# Tuning a nanobody against a Rap1a immunity protein domain

The target is a Rap1a immunity protein domain-containing protein from Comamonas, or possibly one domain of it: MKTFISILMLLACGAVAAQPAPKLNERLLRAALEDSLKDADSAKFKNIRYKPSEVGLWKMCGQVNAKNGYGAYSGFERFIGFAIKNQGEPLQYLVLSIGEAAESLCAKDGLN

The starting binder is a 112-residue nanobody (VHH): EVQLVESGGGLVQAGGSLRLSCVASGINSNLNLMAWYRQPPGNERDWVATILRNYTFYADSVKGRFTVSRDNAKNTLYLQMNSLEPEDTATYYCWDYPRRIWGQGTLVTVSS

Computed backbone of the complex, before any changes:
């Protein structure tokens, strides 16, 4: 005699991995870099990558190139931070680091 | 209309402690992304600490001495400042990232 016990495990996967990142808004990203760059308004971006962290929160890596104190572009540097979409609030960016530390942390997360 | 009002500043001896408060009015959601900045006399405004949900980030100069926290029921952001040094003398401001508003500031003076 065999009782088939279908264990339907509701895998409540955290929704973190399922939520797509918001479309990049370069104006807001420049605003988040104003304290870190000499001329954030001149900033150019490439290779923007995301990793979900929590609902409405993505770790973010990318590269930025902005004019220095002499008005010249000197090359792309890695940055790391977050894209944040809290319920009822506008999209925000928070940049934590630019340069070697960011390059190392982004590589560790596979976001280079 | 959203307003931020800082309080708790004052004169304190080096090695002492203060707790600053920033009361937010007109915000109907949790205080999920906010910061403390400070402006030393005759200098530009410097970043001190940021709170992002349950994450906290600190400038190197205050790490281990200052703690940012909040009480969402009171719509209040806090900065606990311990082991104060004369170099911590500044007007302290809170900043709300999503709404891009500053408080009016509270003066902290640390004497030798």
């Amino acid at each position: 005699m065999k009782t088939f016990i279908s264990i339907l495990m509701l895998l409540a996967c955290g929704a973190v991995a399922a939520q797509p990142a918001p479309k990049l808004n370069e104006r807001l990203l420049r605003a988040a870099l104003e304290d870190s760059l000499k001329d954030a308004d001149s900033a150019k971006f490439k290779n923007i990558r995301y990793k979900p962290s929590e609902v409405g929160l993505w770790k973010m890596c990318g590269q930025v190139n902005a004019k220095n104190g002499y008005g010249a572009y000197s090359g792309f540097e890695r940055f790391i931070g977050f894209a944040i979409k809290n319920q009822g609030e506008p999209l925000q960016y928070l940049v934590l680091s630019i340069g070697e530390a960011a390059e190392s942390l982004c590589a560790k997360d596979g976001l280079n | 209309e959203v307003q931020l009002v800082e309080s708790g500043g004052g004169l304190v001896q080096a090695g002492g402690s203060l707790r600053l408060s920033c009361v937010a009015s007109g915000i109907n959601s949790n205080l999920n992304l906010m910061a403390w900045y400070r402006q030393p006399p005759g200098n530009e405004r410097d970043w001190v600490a940021t709170i992002l949900r349950n994450y906290t980030f600190y400038a190197d100069s205050v790490k281990g001495r200052f703690t940012v926290s909040r009480d969402n029921a009171k719509n209040t952001l806090y900065l606990q400042m311990n082991s104060l040094e004369p170099e911590d003398t500044a007007t302290y401001y809170c900043w709300d990232y999503p709404r891009r508003i500053w408080g009016q500031g509270t003066l902290v003076t640390v004497s030798s």

The site centres on a hydrophobic patch on the target's strands, formed by Leu57, Phe82, Ile84, Leu94 and Leu96. The nanobody's CDR2 covers it, while other binder residues reach the target's acidic Asp35, Glu54 and Glu89. Numbering is sequential along each chain and follows no antibody scheme.

All structures and binding effects here are a model's estimates, presumably sensible but never measured. Each step mutates the best nanobody so far, called the template, and is compared with it.

## Step 1: S29E + F57W

This pair brings a large predicted loss. In the template, Ser29 in CDR1 hydrogen-bonds to target Glu89, and Phe57 in CDR2 rests on target Phe82, Leu94 and Leu96. The variant cannot be placed reliably. Glutamate may repel Glu89, or tryptophan may be too bulky.

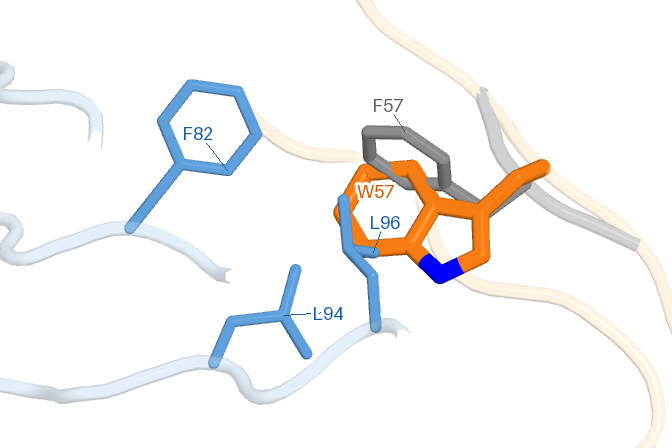
F57W on the template's pose near target Phe82, Leu94 and Leu96, with the old side chain gray, the new one orange and target residues blue. Dashes in these pictures mark polar contacts in a single prediction; a bond that most other predictions lack is treated as absent in the text.

## Step 2: N32T + R53G + P98A

Predicted affinity is much lower, and the binding mode becomes uncertain. The template's Arg53 in CDR2 forms a salt bridge with target Glu54 and hydrogen-bonds to Asn86 and the Val55 and Gly56 backbone. Glycine cannot replace those bonds. Binder Asn32 also touches target Asn86, and Pro98 lies against target Glu89 and Pro90, so blame may be shared.

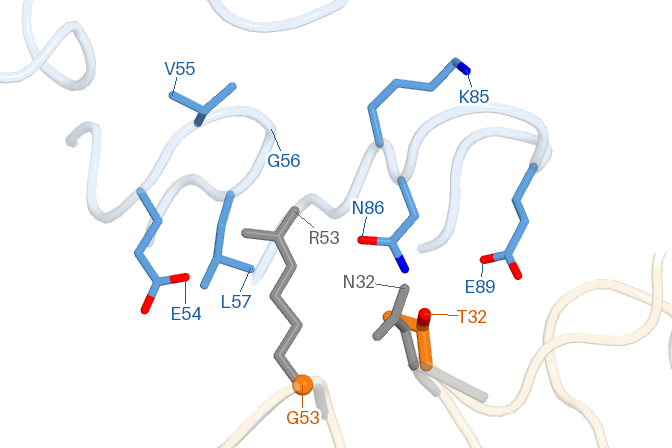
R53G and N32T on the template's pose, with target Glu54, Asn86 and Glu89.

## Step 3: N30D

N30D is expected to hurt badly. Asn30 in CDR1 only grazes target Glu89, yet the variant finds no dependable placement. Repulsion between the two acids is a plausible cause.

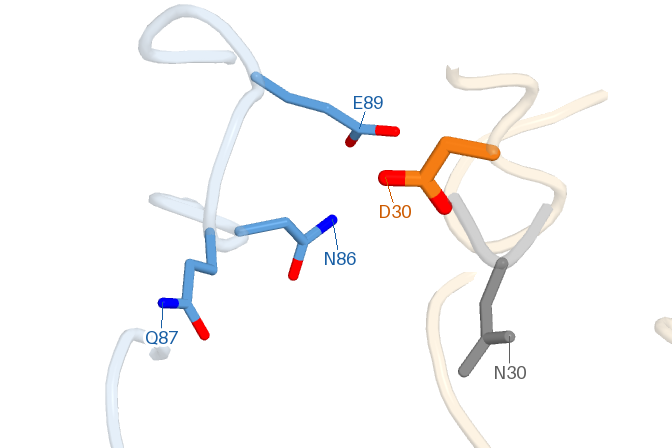
N30D on the template's pose, near target Asn86, Gln87 and Glu89.

## Step 4: N32D + F57E

Together these give a predicted gain and become the template. The nanobody shifts: Asp32 loses steady contact with the target, and Glu57 leaves the hydrophobic patch for target Leu105. Binder Leu33 moves from target Gln92 onto Ile84 and Leu94, while framework Tyr37 trades target Asp35 for a hydrogen bond to the Leu96 backbone. The new seating may matter more than either side chain.

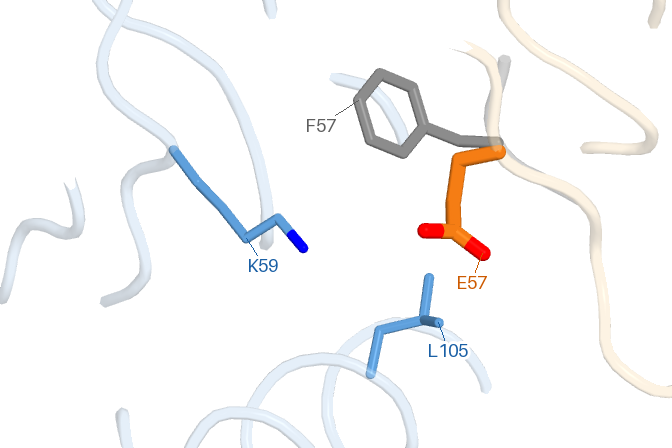
F57E with target Lys59 and Leu105, the old binder laid onto the new pose.

## Step 5: L52Q + Y55P + Y97H

The predicted loss is severe, with no trustworthy pose. In the template, Leu52 sits on target Leu57, Phe82 and Leu94, Tyr55 hydrogen-bonds to target Lys59, and Tyr97 in CDR3 covers target Leu94. Glutamine and histidine bring polarity to the patch and proline may distort CDR2, but their effects cannot be separated.

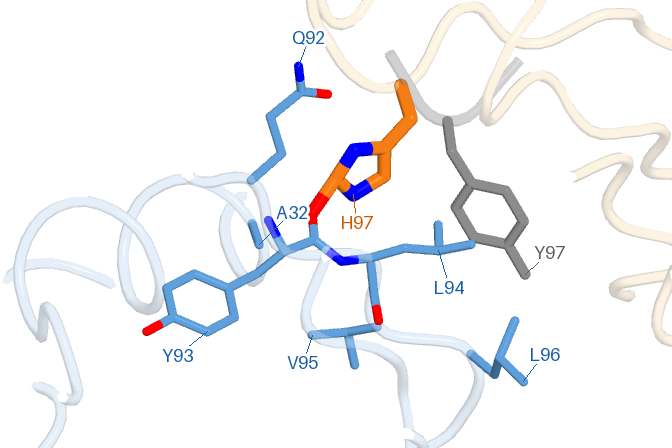
Y97H beside target Gln92, Tyr93 and Leu94.

## Step 6: R53N

On its own, R53N lowers predicted affinity sharply and leaves the complex poorly defined. Asparagine is shorter and neutral, so it probably gives up arginine's bonds to target Glu54, Val55 and Asn86 with little in return.

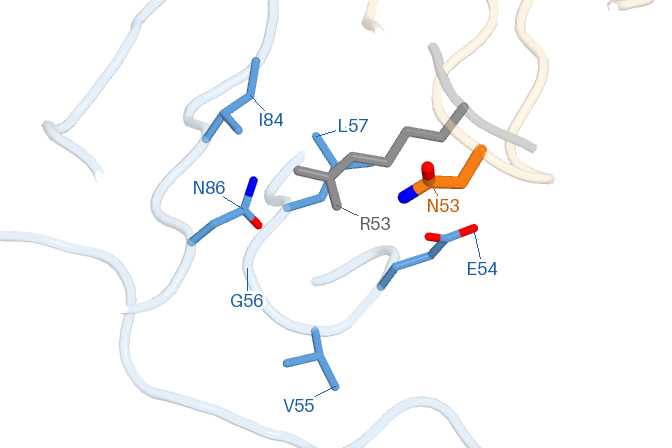
R53N with target Glu54, Val55 and Asn86.

## Step 7: T50I + Y97I

These two are expected to hurt. Ile50 in CDR2 adds target Phe82 to threonine's contact with Leu96, and Ile97 stays on target Leu94. However, binder Tyr37 loses its backbone partner, and binder Leu33 and Trp47 leave target Leu94 and Leu105. The extra packing apparently does not repay these losses.

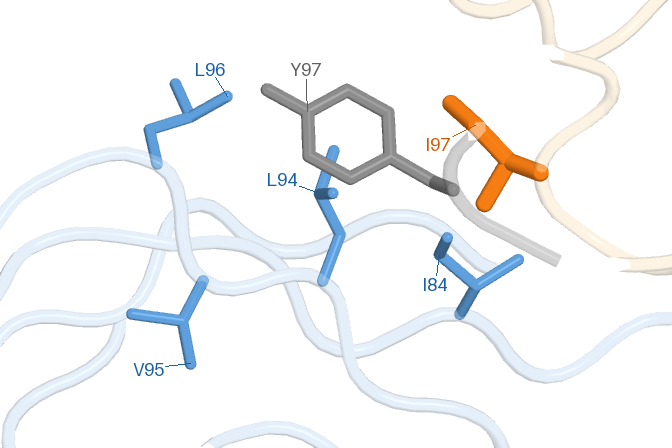
Y97I with target Ile84, Leu94 and Leu96.

## Step 8: R100N

Predicted affinity falls steeply. Arg100 in CDR3 forms salt bridges with Glu34 and Asp35 on a target helix. With neutral asparagine no convincing pose emerges, which suggests that this acidic spot favors a long, positive side chain.

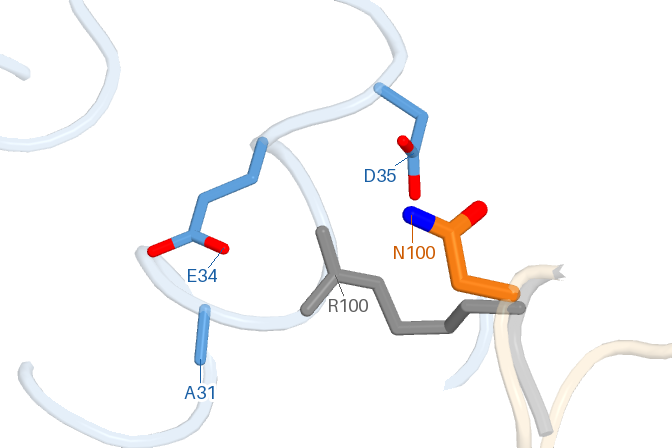
R100N on the template's pose, near target Ala31, Glu34 and Asp35.

## Step 9: T50Y + L52P + Y55N

This trio produces a large predicted loss, and its placement is unclear. The template's Thr50 touches target Leu96, Leu52 covers the patch, and Tyr55 lies on target Lys59 and Phe82. Proline may be especially disruptive, since it shortens the central side chain and constrains the loop.

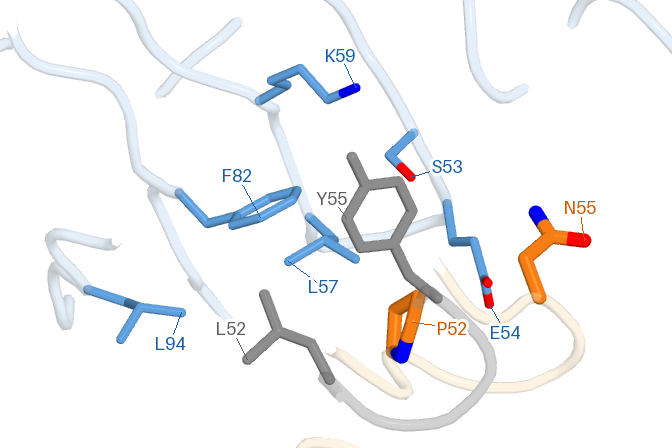
Y55N and L52P with target Leu57, Lys59, Phe82 and Leu94.

## Step 10: R53L + Y58L + W95L

The three leucines are expected to hurt greatly, and no firm pose results. They replace Arg53 with its polar bonds, Trp95 resting on target Asp35, and Tyr58 brushing target Leu105. Removing two aromatic rings could also unsettle the nanobody itself.

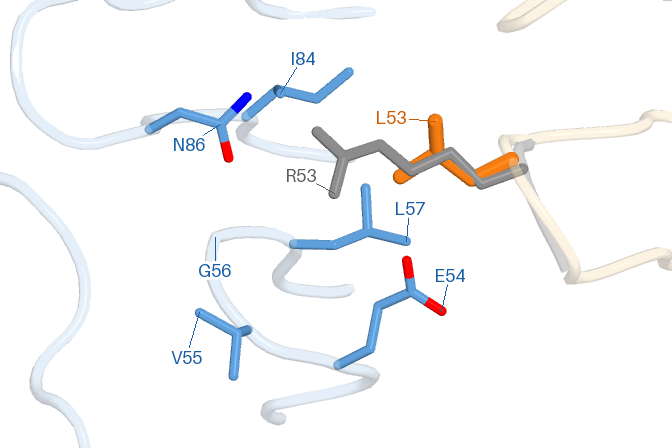
R53L on the template's pose, with target Glu54, Ile84 and Asn86.

## Step 11: L33S + R53F + Y97N

Predicted affinity is higher, and this variant takes over as the template. Asn97 keeps tyrosine's contact with target Leu94 and adds hydrogen bonds to Gln92 and the Tyr93 backbone. Phe53 gives up the salt bridge to lean on target Asn86, while Ser33 retains only faint contact with target Ile84 and Gln92. Arg53 is therefore replaceable in this setting. The new hydrogen bonds may compensate, though no mutation is tested alone here.

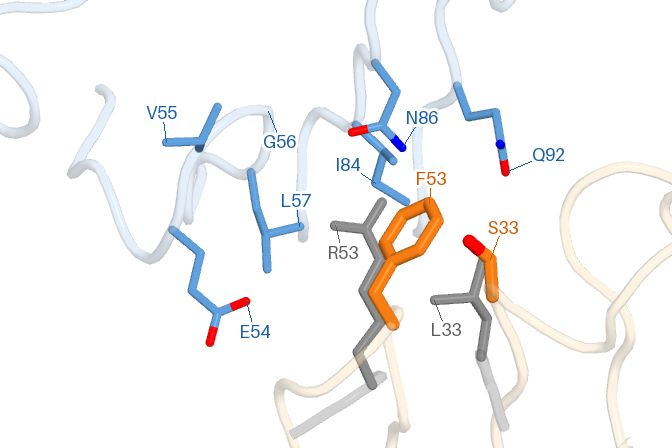
R53F and L33S with target Glu54, Ile84, Asn86 and Gln92.

## Step 12: N97F

A large predicted loss follows. Phenylalanine lies on target Leu94 and Leu96 but cannot make asparagine's two hydrogen bonds, and binder Tyr37 slips from the target's Val95 backbone to that of Leu96. Polar pairing seems worth more here than hydrophobic area.

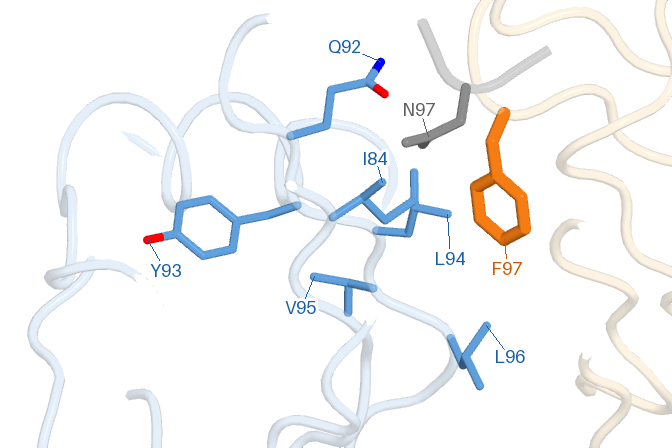
N97F with target Gln92, Tyr93, Leu94 and Leu96.

## Step 13: N97R

Arginine is expected to hurt heavily, leaving the pose in doubt. It can donate hydrogen bonds, but is probably too long to meet target Gln92 and Tyr93 as asparagine does.

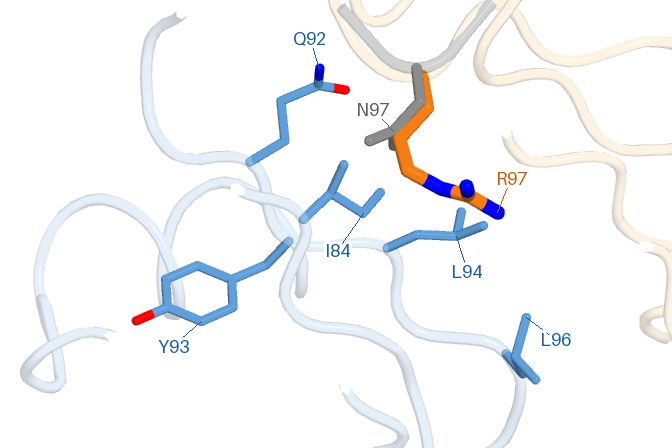
N97R on the template's pose, near target Gln92, Tyr93 and Leu94.

## Step 14: S33E + F53P

Predicted affinity is far lower, with no settled binding mode. Glutamate puts a charge where serine skims target Ile84, and proline removes the ring that meets target Asn86. Either could be responsible.

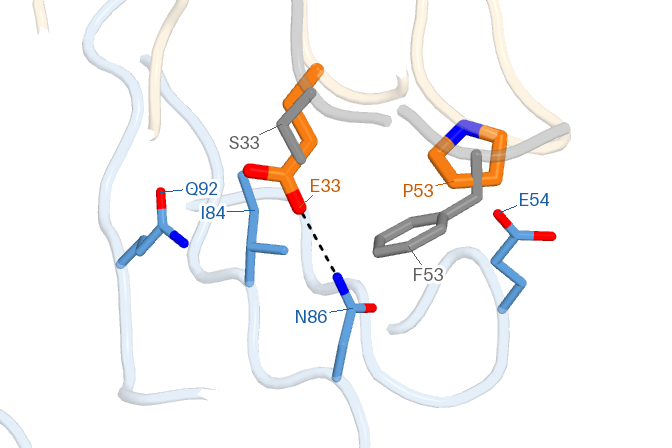
S33E and F53P with target Ile84, Asn86 and Gln92.

## Step 15: N54S

Predicted affinity is essentially unchanged, so the template stays. Serine in CDR2 hydrogen-bonds to target Glu54, which asparagine hardly reaches. An exposed hydrogen bond competes with water and may add little.

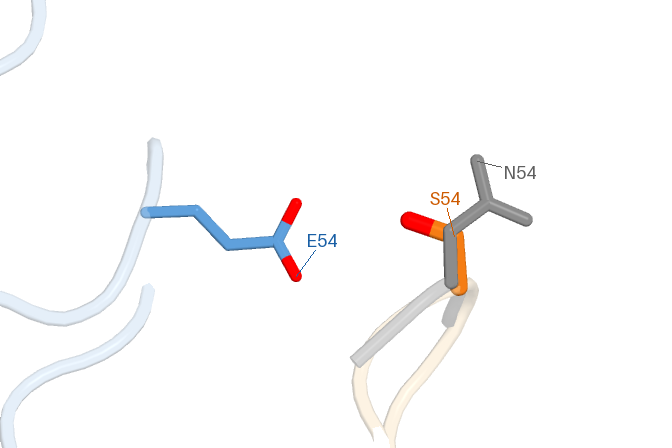
N54S beside target Glu54.

## Step 16: S33N + T50Y + N54K

The combination gives a major predicted loss. Asn33 gains a hydrogen bond to target Gln92, while binder Asn97 loses its own. Tyr50 reaches target Phe82, while binder Leu52 loses it. Lys54 finds no lasting partner despite target Glu54 nearby. The new contacts seem mainly to displace existing ones.

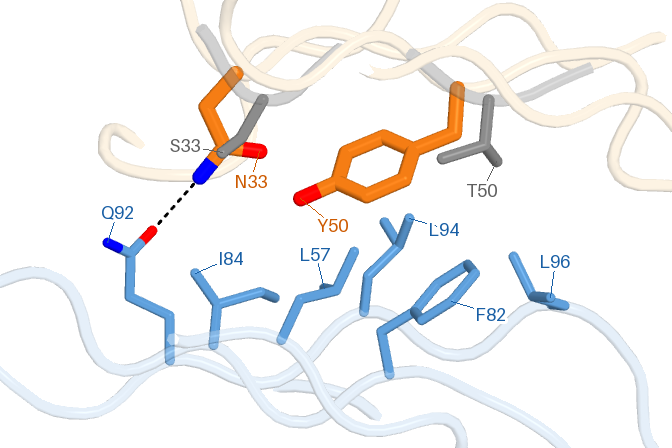
T50Y and S33N with target Phe82, Gln92 and Leu94.

## Step 17: Y55T

Y55T is expected to help and is carried into the template. Tyrosine spreads over target Ser53, Glu54, Leu57 and Phe82. Threonine keeps the Leu57 contact and hydrogen-bonds to Ser53 and Glu54, also engaging Glu54 through its backbone. Binder Phe53 now reaches target Ile84, and Leu52 moves from there to target Leu94. The shorter side chain probably lets CDR2 settle closer.

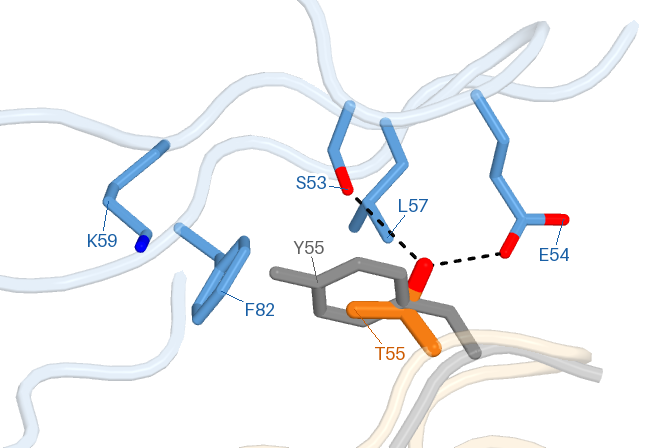
Y55T with target Ser53, Glu54 and Leu57.

## Step 18: L52F

This single mutation causes a large predicted loss, and the model cannot dock the variant convincingly. Leucine nestles among target Leu57, Phe82 and Leu94, where a rigid ring may fit poorly despite being hydrophobic.

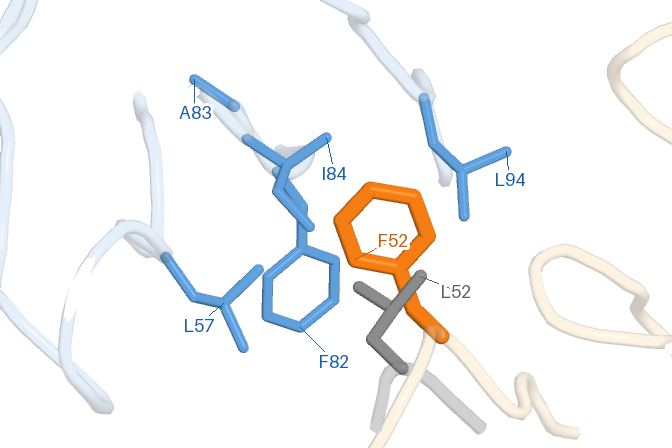
L52F with target Leu57, Phe82 and Leu94.

## Step 19: L52F + T55N + N97V

Predicted affinity drops a long way. The nanobody shifts, and Phe52 keeps leucine's partners while adding target Ile84. Yet Asn55 merely brushes Ile84, and Val97 offers only packing on target Leu94 and Leu96. Losing the hydrogen bonds at both positions probably outweighs the added packing and a new salt bridge from binder Asp46 to target Lys108.

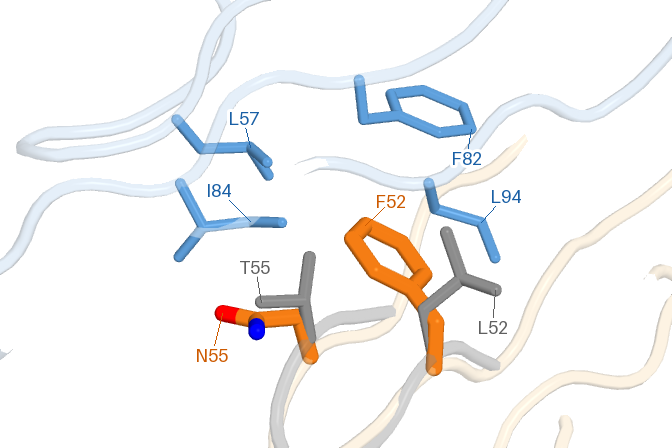
L52F and T55N with target Leu57, Phe82, Ile84 and Leu94, the old binder laid onto the new pose.

## The final design

The best design overall comes from step 17 and carries N32D + L33S + R53F + Y55T + F57E + Y97N. Its interface is modelled with confidence, and its predicted affinity is far higher than at the start.

Final sequence: EVQLVESGGGLVQAGGSLRLSCVASGINSNLDSMAWYRQPPGNERDWVATILFNTTEYADSVKGRFTVSRDNAKNTLYLQMNSLEPEDTATYYCWDNPRRIWGQGTLVTVSS

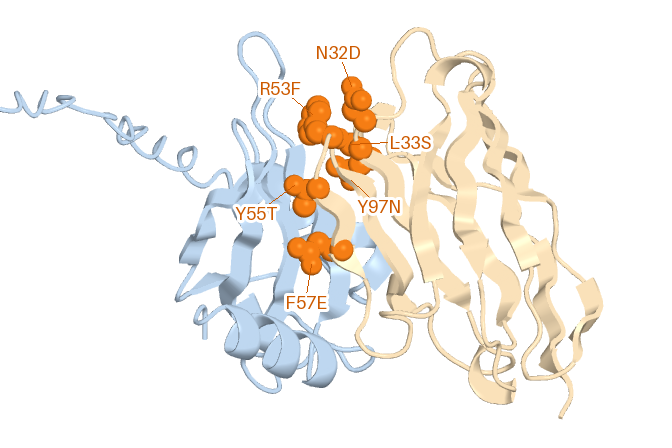
The final complex, with the target pale blue, the binder pale orange and side chains changed from the start as orange spheres.

## What this target wants

The predictions favor a modest hydrophobic core flanked by short polar side chains. Binder Leu52 covers target Leu57, Phe82 and Leu94, supported by Thr50, with Phe53 on target Ile84 and Asn86. The best evidence for the flanks comes from single mutations: Thr55 is favored for bonding to target Ser53 and Glu54, and Asn97 for target Gln92 and the Tyr93 backbone.

Further out, binder Glu57 and Asp60 pair with target Lys59 and Lys108, though neither pairing is tested alone. Arg100 appears worth keeping and finally bonds to the target's Ala31 backbone. Framework Tyr37, Trp47 and Trp102 meet target Val95, Leu105 and Asp35, respectively.

The predictions disfavor a ring at binder position 52, large side chains in place of Asn97 and, in the starting pose, an acid at position 30. Every variant with a bigger residue at 50 or a new proline in CDR2 also loses, though always alongside other mutations.